# Redesigning a nanobody against a DUF4440 domain-containing protein

The target was a DUF4440 domain-containing protein: MKSLVLGLLCASLACTSFANNDQQQLEEKVSALRSAMIEGDRKALLALSAPQLSYGHSSGTMEDQAAFVEKIASGKSDFVTMDLREQTITISGDTALVRHNLKADIKDGGVPNTIELGILLVWQKQAGDWKLLARQAFKFPPKN

The starting nanobody, numbered sequentially like the target: EVQLVESGGGLVQAGGSLRLSCVASGIIDSDGYYAWYRQPPGNERDWVATIYGGYTSYADSVKGRFTVSRDNAKNTLYLQMNSLEPEDTATYYCWDLSRDIWGQGTLVTVSS

The two are predicted to dock like this:
């Protein structure tokens, strides 16, 4: 009786510890992605994303890894601030789904604007490292 | 010292084609990040295309018309430009990210 209870607790703690490690890594990756996008850090953006990246804008425009990286690093897509709220992370094997609401001040082409978008991030563990495989932004339905 | 030298620019009529070459004086890394940029007269330098390992990527304005490629045996990067438009008139540069070096550029002029 005591051995079975201890075995169940050890298995539960081990599973929780493993899931929390990936959870924490993904939280750090999302934070690093946010910082790299604000700073326009080309090398960080390349390191955080998969070569197969699919980056979807709320306009319906699609970009691959290099198109995304070069637009951010050149300042043509300029995030001045980025506030990420209501973040959730769901992990399934080597795939993770991250959702959050984004509020950002931007200067695309030097023109200031404020945007609010829903974001889906898909992360994939590649060679032991979580890489951004997809990002899709969408507009919320109009309020009245 | 590694140098990049672009060639193949010139005057071409709208609808025409050109192939640009970028010859490196050193080894081109098969997994490296290399890009083509262009600078239209009186404007900023704009990204055109990237080759990064086995992957290629293009600016929206050239997608479907331009193709970037690499010949590692010749240490040469190529930009095949088809269906050229007057808006493609620019000086074209190749760029090596890891060494942060640019070529001197080759002028492409597309006449209407």
């Amino acid at each position: 009786m005591k051995s079975l209870v201890l075995g169940l607790l050890c298995a539960s703690l081990a599973c929780t510890s493993f899931a929390n490690n990936d959870q924490q890594q993904l939280e750090e990756k999302v934070s690093a992605l946010r910082s790299a996008m604000i700073e326009g850090d080309r090398k960080a953006l390349l390191a955080l994303s998969a070569p197969q990246l699919s980056y979807g804008h709320s306009s319906g425009t699609m970009e691959d890894q290099a198109a995304f990286v070069e637009k951010i690093a050149s300042g043509k897509s300029d995030f001045v601030t980025m506030d990420l709220r209501e973040q959730t992370i769901t992990i399934s094997g080597d795939t993770a789904l991250v959702r959050h609401n984004l509020k950002a001040d931007i200067k695309d082409g030097g023109v200031p604007n404020t945007i609010e978008l829903g974001i889906l991030l898909v992360w994939q563990k590649q060679a032991g490292d979580w890489k951004l495989l997809a990002r899709q932004a969408f507009k919320f339905p109009p309020k009245n | 010292e590694v140098q990049l030298v672009e060639s193949g620019g010139g005057l071409v009529q709208a609808g025409g084609s050109l192939r640009l070459s970028c010859v490196a004086s050193g080894i081109i890394d098969s997994d490296g990040y290399y890009a083509w940029y262009r600078q239209p007269p009186g404007n900023e330098r704009d990204w055109v295309a990237t080759i990064y390992g086995g992957y290629t990527s293009y600016a929206d304005s050239v997608k479907g018309r331009f193709t970037v490629s690499r010949d590692n045996a010749k240490n040469t990067l190529y930009l095949q430009m088809n269906s050229l438009e007057p808006e493609d008139t620019a000086t074209y540069y190749c760029w090596d990210l890891s060494r942060d070096i640019w070529g001197q550029g080759t002028l492409v002029t597309v006449s209407s």

Every structure and binding outcome described here was predicted by computation, and none was measured.

## Valine in place of Tyr52, glutamine in place of Leu97

The first design put valine in place of the binder's Tyr52 in CDR2 and glutamine in place of Leu97 in CDR3. The starting nanobody had no reliable pose, so neither residue had an identifiable partner. Predicted binding was weaker, and the starting sequence remained the current lead. The variant could not be placed with confidence either, leaving no contacts to explain the loss.

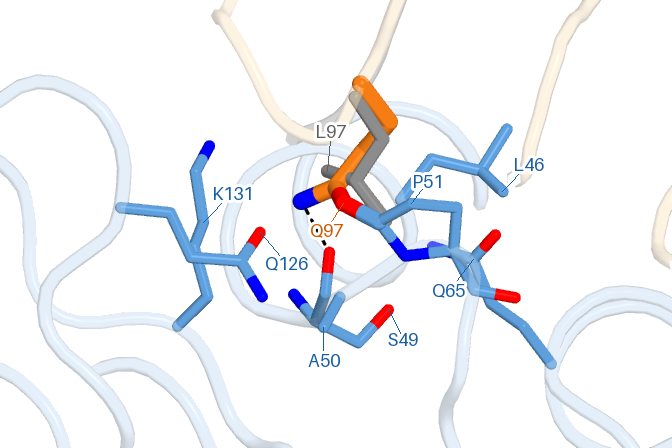
Glutamine (orange) in place of Leu97 (gray), with the old binder superimposed on the variant and target residues in blue, including Leu46, Pro51 and Gln65. The close-ups each come from a single predicted structure, whose polar contacts are dashed; the text goes by what most predictions agree on, which may be fewer bonds.

## Threonine in place of Ser57

Threonine in place of Ser57 kept a hydroxyl in CDR2 and added a methyl group, at a position with no known partner. This swap was expected to reduce affinity and was dropped. The pose was still uncertain, so the cause was unclear.

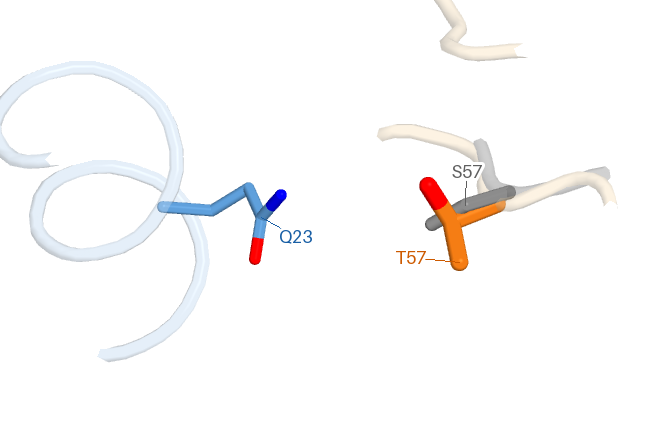
Threonine in place of Ser57 near target Gln23, with the old binder superimposed on the variant.

## Valine in place of Tyr55, lysine in place of Thr56

Two CDR2 neighbors, neither with assignable contacts, changed together: valine in place of Tyr55 and lysine in place of Thr56. The pair gave weaker predicted binding than the current lead. With no dependable pose, I could not separate the smaller side chain from the added charge.

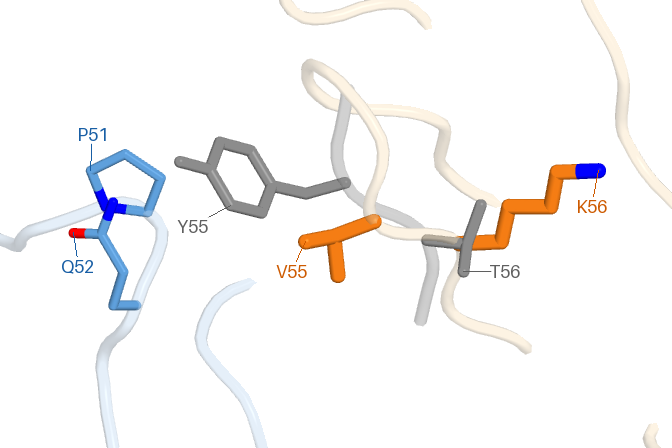
Valine in place of Tyr55 and lysine in place of Thr56, with target Pro51 and Gln52.

## Asparagine in place of Asp31, isoleucine in place of Tyr55

Asparagine in place of Asp31 removed a charge from CDR1, and isoleucine in place of Tyr55 exchanged an aromatic ring for a branched hydrocarbon. The old residues' contacts were unknown. Predicted binding was stronger, and this design became the current lead.

A credible pose now appeared. Ile55 lay against the target's Pro51, a loop residue whose nonpolar ring is a natural partner for an aliphatic side chain, while Asn31 made no consistent contact. That made isoleucine the tempting explanation, but neither swap was tested alone.

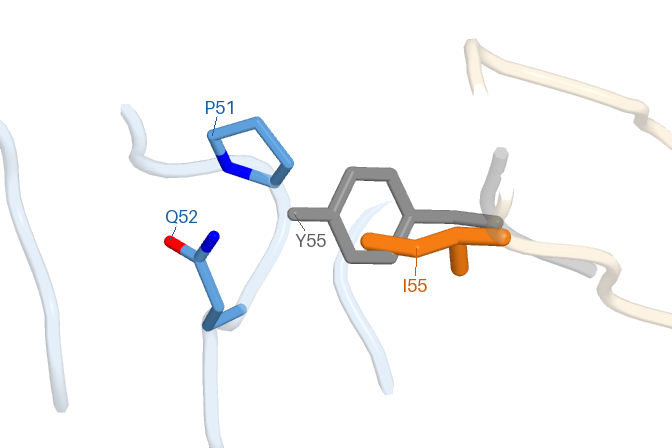
Isoleucine in place of Tyr55, with target Pro51 and Gln52.

## Aspartate in place of Ser30

Aspartate in place of Ser30 added a negative charge at a CDR1 position that had no regular contact with the target. The swap was expected to enhance affinity and was carried forward.

Asp30 stayed clear of the target too. Elsewhere, the binder's Tyr33 gained packing and a hydrogen bond with target Gln65, while the binder's Asp100 lost its packing and salt bridge with target Lys43. The aspartate may have acted indirectly, by shifting how CDR1 presented Tyr33.

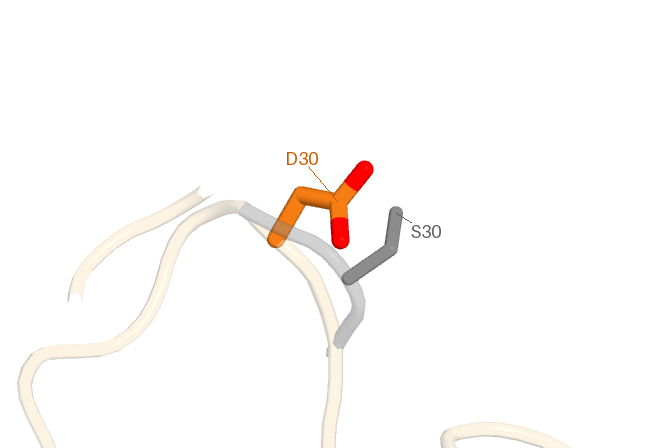
Aspartate in place of Ser30, with no target residue close enough to show.

## Leucine in place of Tyr33, asparagine in place of Leu97

This design had leucine in place of Tyr33 and asparagine in place of Leu97. The tyrosine had rested against target Leu46 and Gln65 and hydrogen-bonded to the latter; Leu97 had only grazed target Arg42, Lys43 and Leu46. Predicted binding was much weaker, and the current lead stood.

The pose became unreliable. Leucine cannot supply tyrosine's side-chain hydrogen bond, and asparagine is a poor partner for nonpolar Leu46, so either swap could have been responsible.

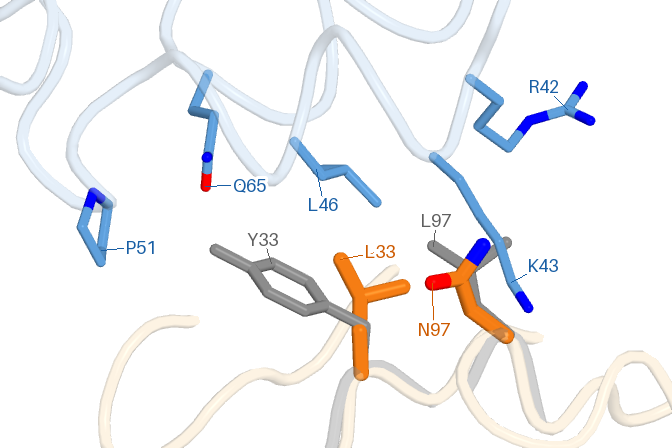
Leucine in place of Tyr33 and asparagine in place of Leu97, superimposed on the earlier pose beside target Arg42, Lys43, Leu46 and Gln65.

## Proline in place of Tyr33, tyrosine in place of Trp95

Proline in place of Tyr33 removed the ring that met target Leu46 and Gln65. It came with tyrosine in place of Trp95, a CDR3 residue that had leaned on target Arg42. Together they were expected to reduce affinity sharply, and neither was kept.

No convincing pose survived. Proline restricts the backbone as well as lacking tyrosine's reach, a plausible cause, although the swap at 95 may have contributed.

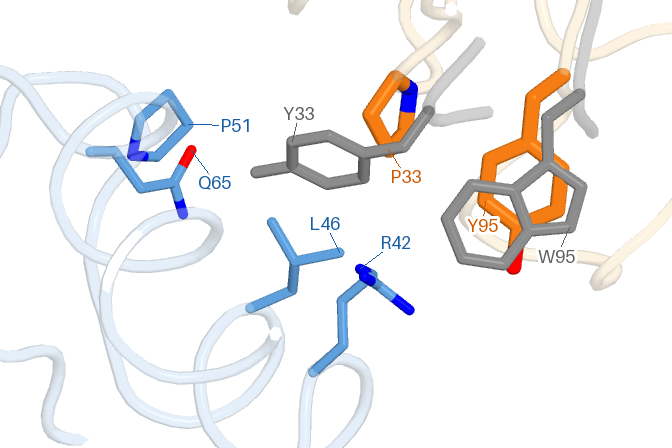
Proline in place of Tyr33 and tyrosine in place of Trp95, with target Arg42, Leu46, Pro51 and Gln65.

## Proline in place of Ser57, arginine in place of Ser98

The binder's Ser57 had hydrogen-bonded to target Asp64, and Ser98 in CDR3 had just brushed target Lys43. With proline in place of Ser57 and arginine in place of Ser98, predicted binding was far weaker than for the current lead.

The binder no longer had a trustworthy placement. Proline cannot donate a hydrogen bond to Asp64, and arginine would bring positive charge toward Lys43; both were possible liabilities.

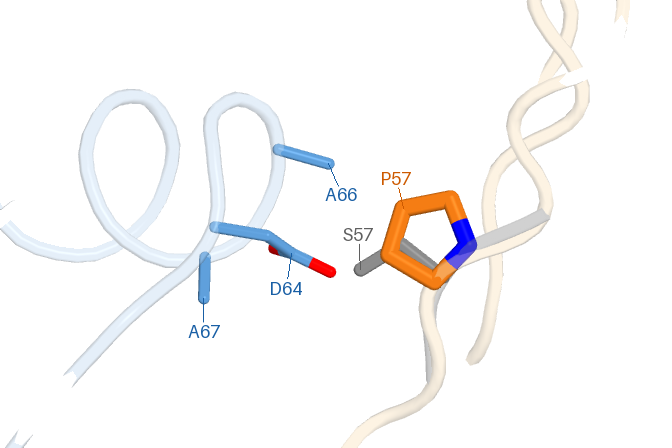
Proline in place of Ser57, superimposed on the earlier pose beside target Asp64, Ala66 and Ala67.

## Methionine in place of Ile28

Methionine in place of Ile28 altered a CDR1 residue with no persistent target contact. The design was set aside, with much weaker predicted binding and no reliable pose. The contacts did not explain this, though the branched isoleucine may have supported the loop's shape.

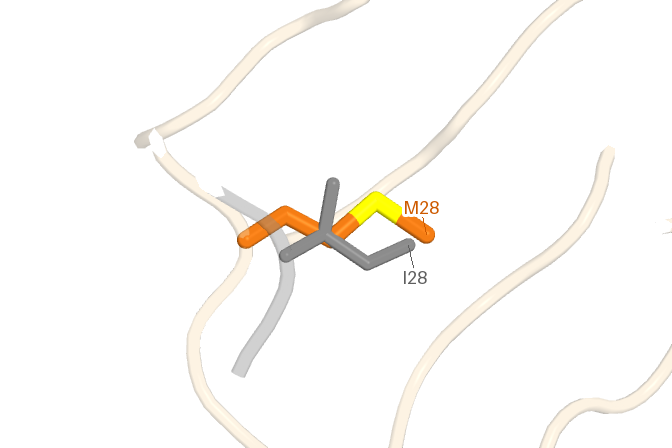
Methionine in place of Ile28, with no target residue within drawing range.

## Asparagine in place of Thr56

The binder's Thr56 had made only glancing contact with target Asp64. Asparagine in place of Thr56 was expected to reduce affinity greatly, and the threonine stayed.

The pose lost its definition, a large effect for so marginal a contact. Threonine's branched side chain perhaps steadied the backbone between Ile55 and Ser57, both of which engaged the target.

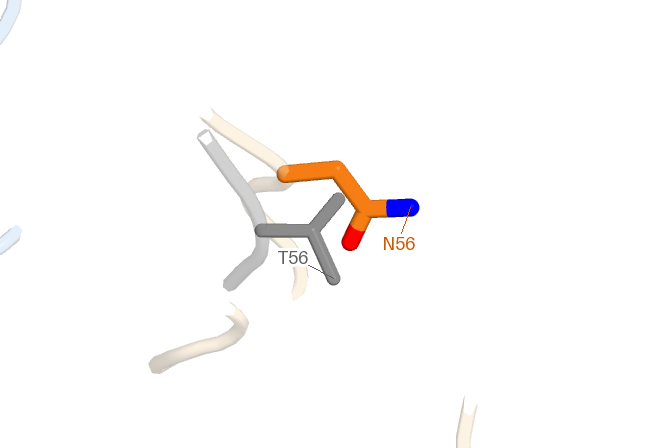
Asparagine in place of Thr56, with no target residue near enough to draw.

## Histidine in place of Thr50

Histidine in place of Thr50 put a ring where a small CDR2 side chain had sat against Ala66, in a target helix. Predicted binding came out far weaker, leaving the current lead unchanged.

The variant could not be positioned confidently. An alanine lets a partner approach closely, and histidine was probably too bulky for that space.

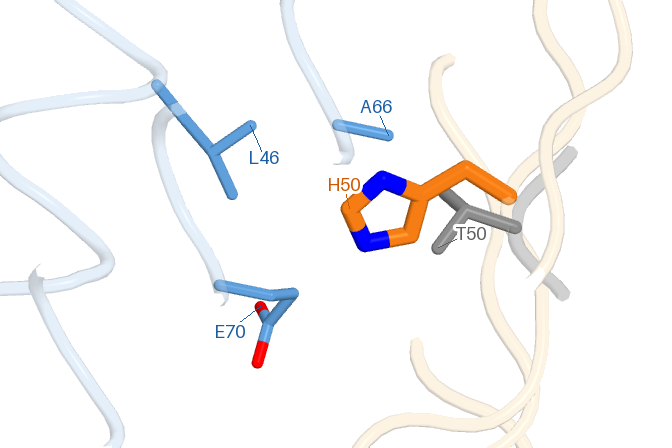
Histidine in place of Thr50, with target Leu46, Ala66 and Glu70.

## Valine in place of Gly32

Valine in place of Gly32 added a side chain beside Tyr33, where the glycine had made no sustained target contact. Predicted binding was stronger, and the design took over as the current lead.

Val32 did not engage the target, but the binder's Ile55 picked up packing against target Gln52. Valine allows fewer backbone conformations than glycine, so it may have steadied CDR1 and, through it, neighboring CDR2.

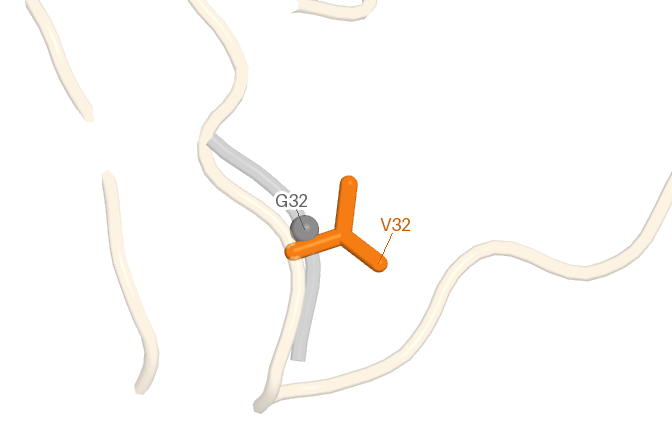
Valine in place of Gly32, with no target residue close enough to appear.

## Tryptophan in place of Tyr33, isoleucine in place of Leu97

Tryptophan in place of Tyr33 enlarged the ring that met target Leu46 and Gln65. Isoleucine in place of Leu97 moved the branch point of a side chain lightly touching target Arg42, Lys43 and Leu46. The combination was expected to reduce affinity severely and was rejected.

The pose was again uncertain. Both swaps kept their chemical class, suggesting that exact shape, or tyrosine's hydroxyl, mattered at one or both positions.

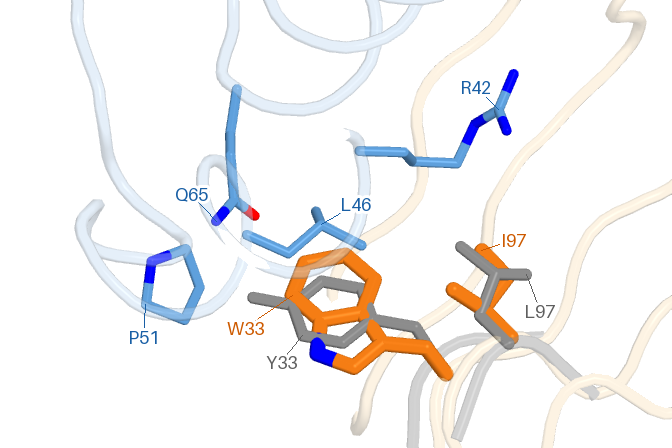
Tryptophan in place of Tyr33 and isoleucine in place of Leu97, superimposed on the earlier pose beside target Arg42, Leu46, Pro51 and Gln65.

## Aspartate in place of Tyr33, phenylalanine in place of Tyr52

Here the swaps were aspartate in place of Tyr33, the partner of target Leu46 and Gln65, and phenylalanine in place of Tyr52, which had lain against target Pro51. Predicted binding was much weaker, and the current lead kept both tyrosines.

There was no dependable pose to inspect. Phenylalanine preserved a ring for Pro51, so the likelier problem was a short, charged aspartate facing Leu46, though this design could not prove it.

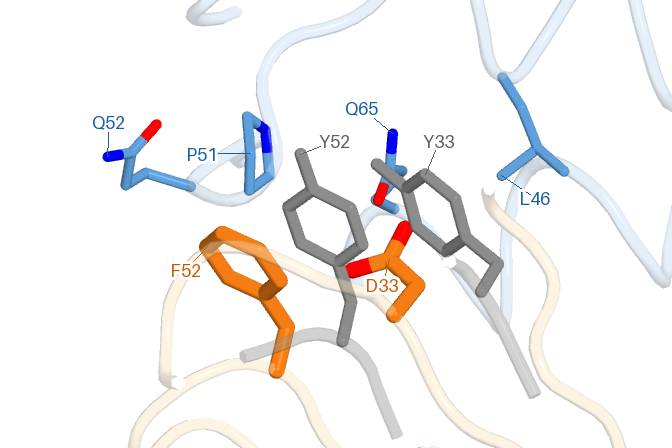
Aspartate in place of Tyr33 and phenylalanine in place of Tyr52, with target Leu46, Pro51, Gln52 and Gln65.

## Glutamate in place of Trp95, glutamate in place of Ser98

CDR3 received glutamate in place of Trp95, which had pressed against target Arg42, and glutamate in place of Ser98, which by now formed a backbone hydrogen bond to target Lys43. The pair was expected to enhance affinity, and this design became the current lead.

Glu95 made no lasting contact, Glu98 retained the backbone bond, and the binder's Asp100 regained its salt bridge with Lys43. A more acidic loop probably suited the positive charges of Arg42 and Lys43, but the credit could not be divided between the swaps.

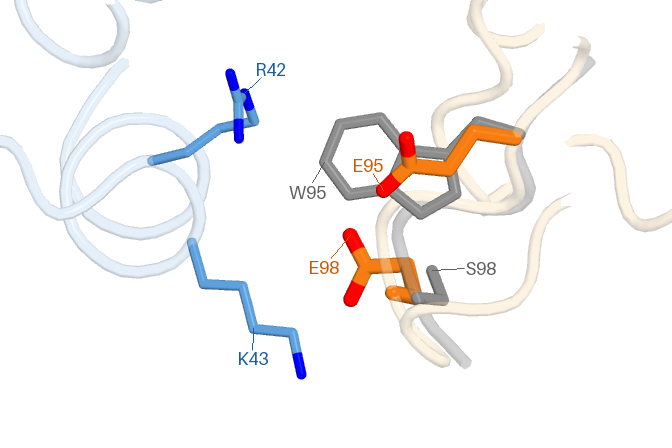
Glutamates in place of Trp95 and Ser98, with target Arg42 and Lys43.

## Alanine in place of Ser57

Alanine in place of Ser57 removed just the hydroxyl from the residue that hydrogen-bonded to target Asp64. Predicted binding was far weaker, so the serine was retained.

The nanobody adopted a different pose, with Ala57 against target Gly110 and Val111. The bond to Asp64 probably helped fix the previous orientation. A hydroxyl alone may not suffice, since threonine had also fared worse, albeit in a sequence with no settled pose.

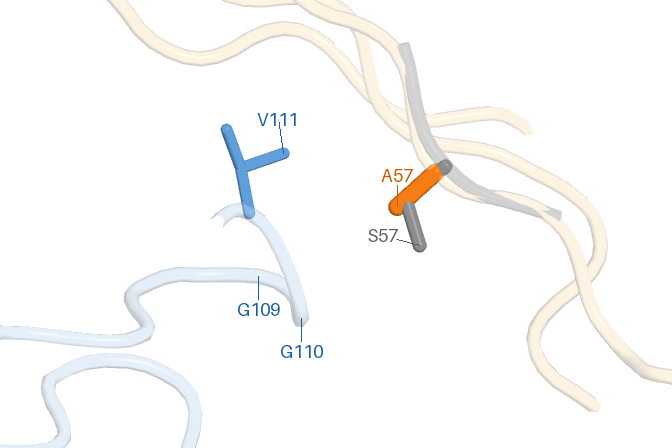
Alanine in place of Ser57 beside target Gly109, Gly110 and Val111, with the old binder superimposed on the variant.

## Aspartate in place of Glu98

Aspartate in place of Glu98 shortened the side chain of a residue whose backbone bonded to target Lys43. Predicted binding was essentially unchanged, and the current lead kept its glutamate.

Asp98 preserved the bond, although the binder's Leu97 lost its packing against target Leu46. With the charge and backbone contact intact, side-chain length apparently mattered little.

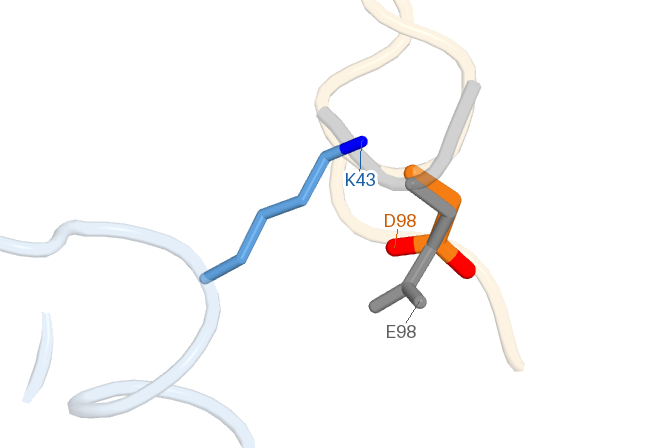
Aspartate in place of Glu98, with target Lys43.

## The resulting nanobody

The best design carried Asp30, Asn31, Val32, Ile55, Glu95 and Glu98. It had a confidently modeled interface and far stronger predicted binding than the start.

Its sequence was: EVQLVESGGGLVQAGGSLRLSCVASGIIDDNVYYAWYRQPPGNERDWVATIYGGITSYADSVKGRFTVSRDNAKNTLYLQMNSLEPEDTATYYCEDLERDIWGQGTLVTVSS

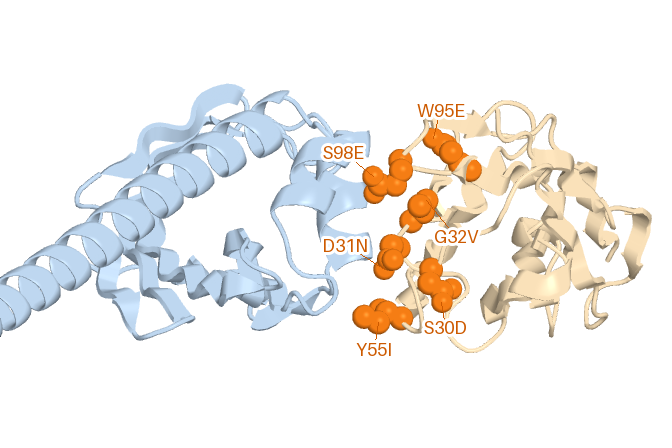
The whole complex, with the target pale blue, the binder pale orange and side chains that differ from the start as orange spheres.

## What this target wants from a binder

The predictions favored an acidic CDR3 facing the target's helical Arg42 and Lys43. The binder's Asp100 formed a salt bridge with Lys43, glutamate or aspartate served at 98, and nonpolar Leu97 lay against Arg42 and Leu46.

They also favored tyrosine at binder position 33, covering target Leu46 and hydrogen-bonding to Gln65. Every design replacing it had much weaker predicted binding, though each carried a second swap. In CDR2, the preferred arrangement was a small Thr50 against target Ala66, ring and aliphatic surfaces from Tyr52 and Ile55 against Pro51, and Ser57 bonding to Asp64.

The framework contributed too, although it was never varied. The binder's Tyr37 hydrogen-bonded to target Arg42 and Glu70, and Trp47 covered Ala66, Ala67 and Glu70.

The predictions argued against bulk at 50, losing the serine at 57 and, less certainly, positive charge at 98. Positions with little or no target contact also needed care: swaps at 30 and 32 strengthened predicted binding, whereas methionine at 28 and asparagine at 56 greatly weakened it.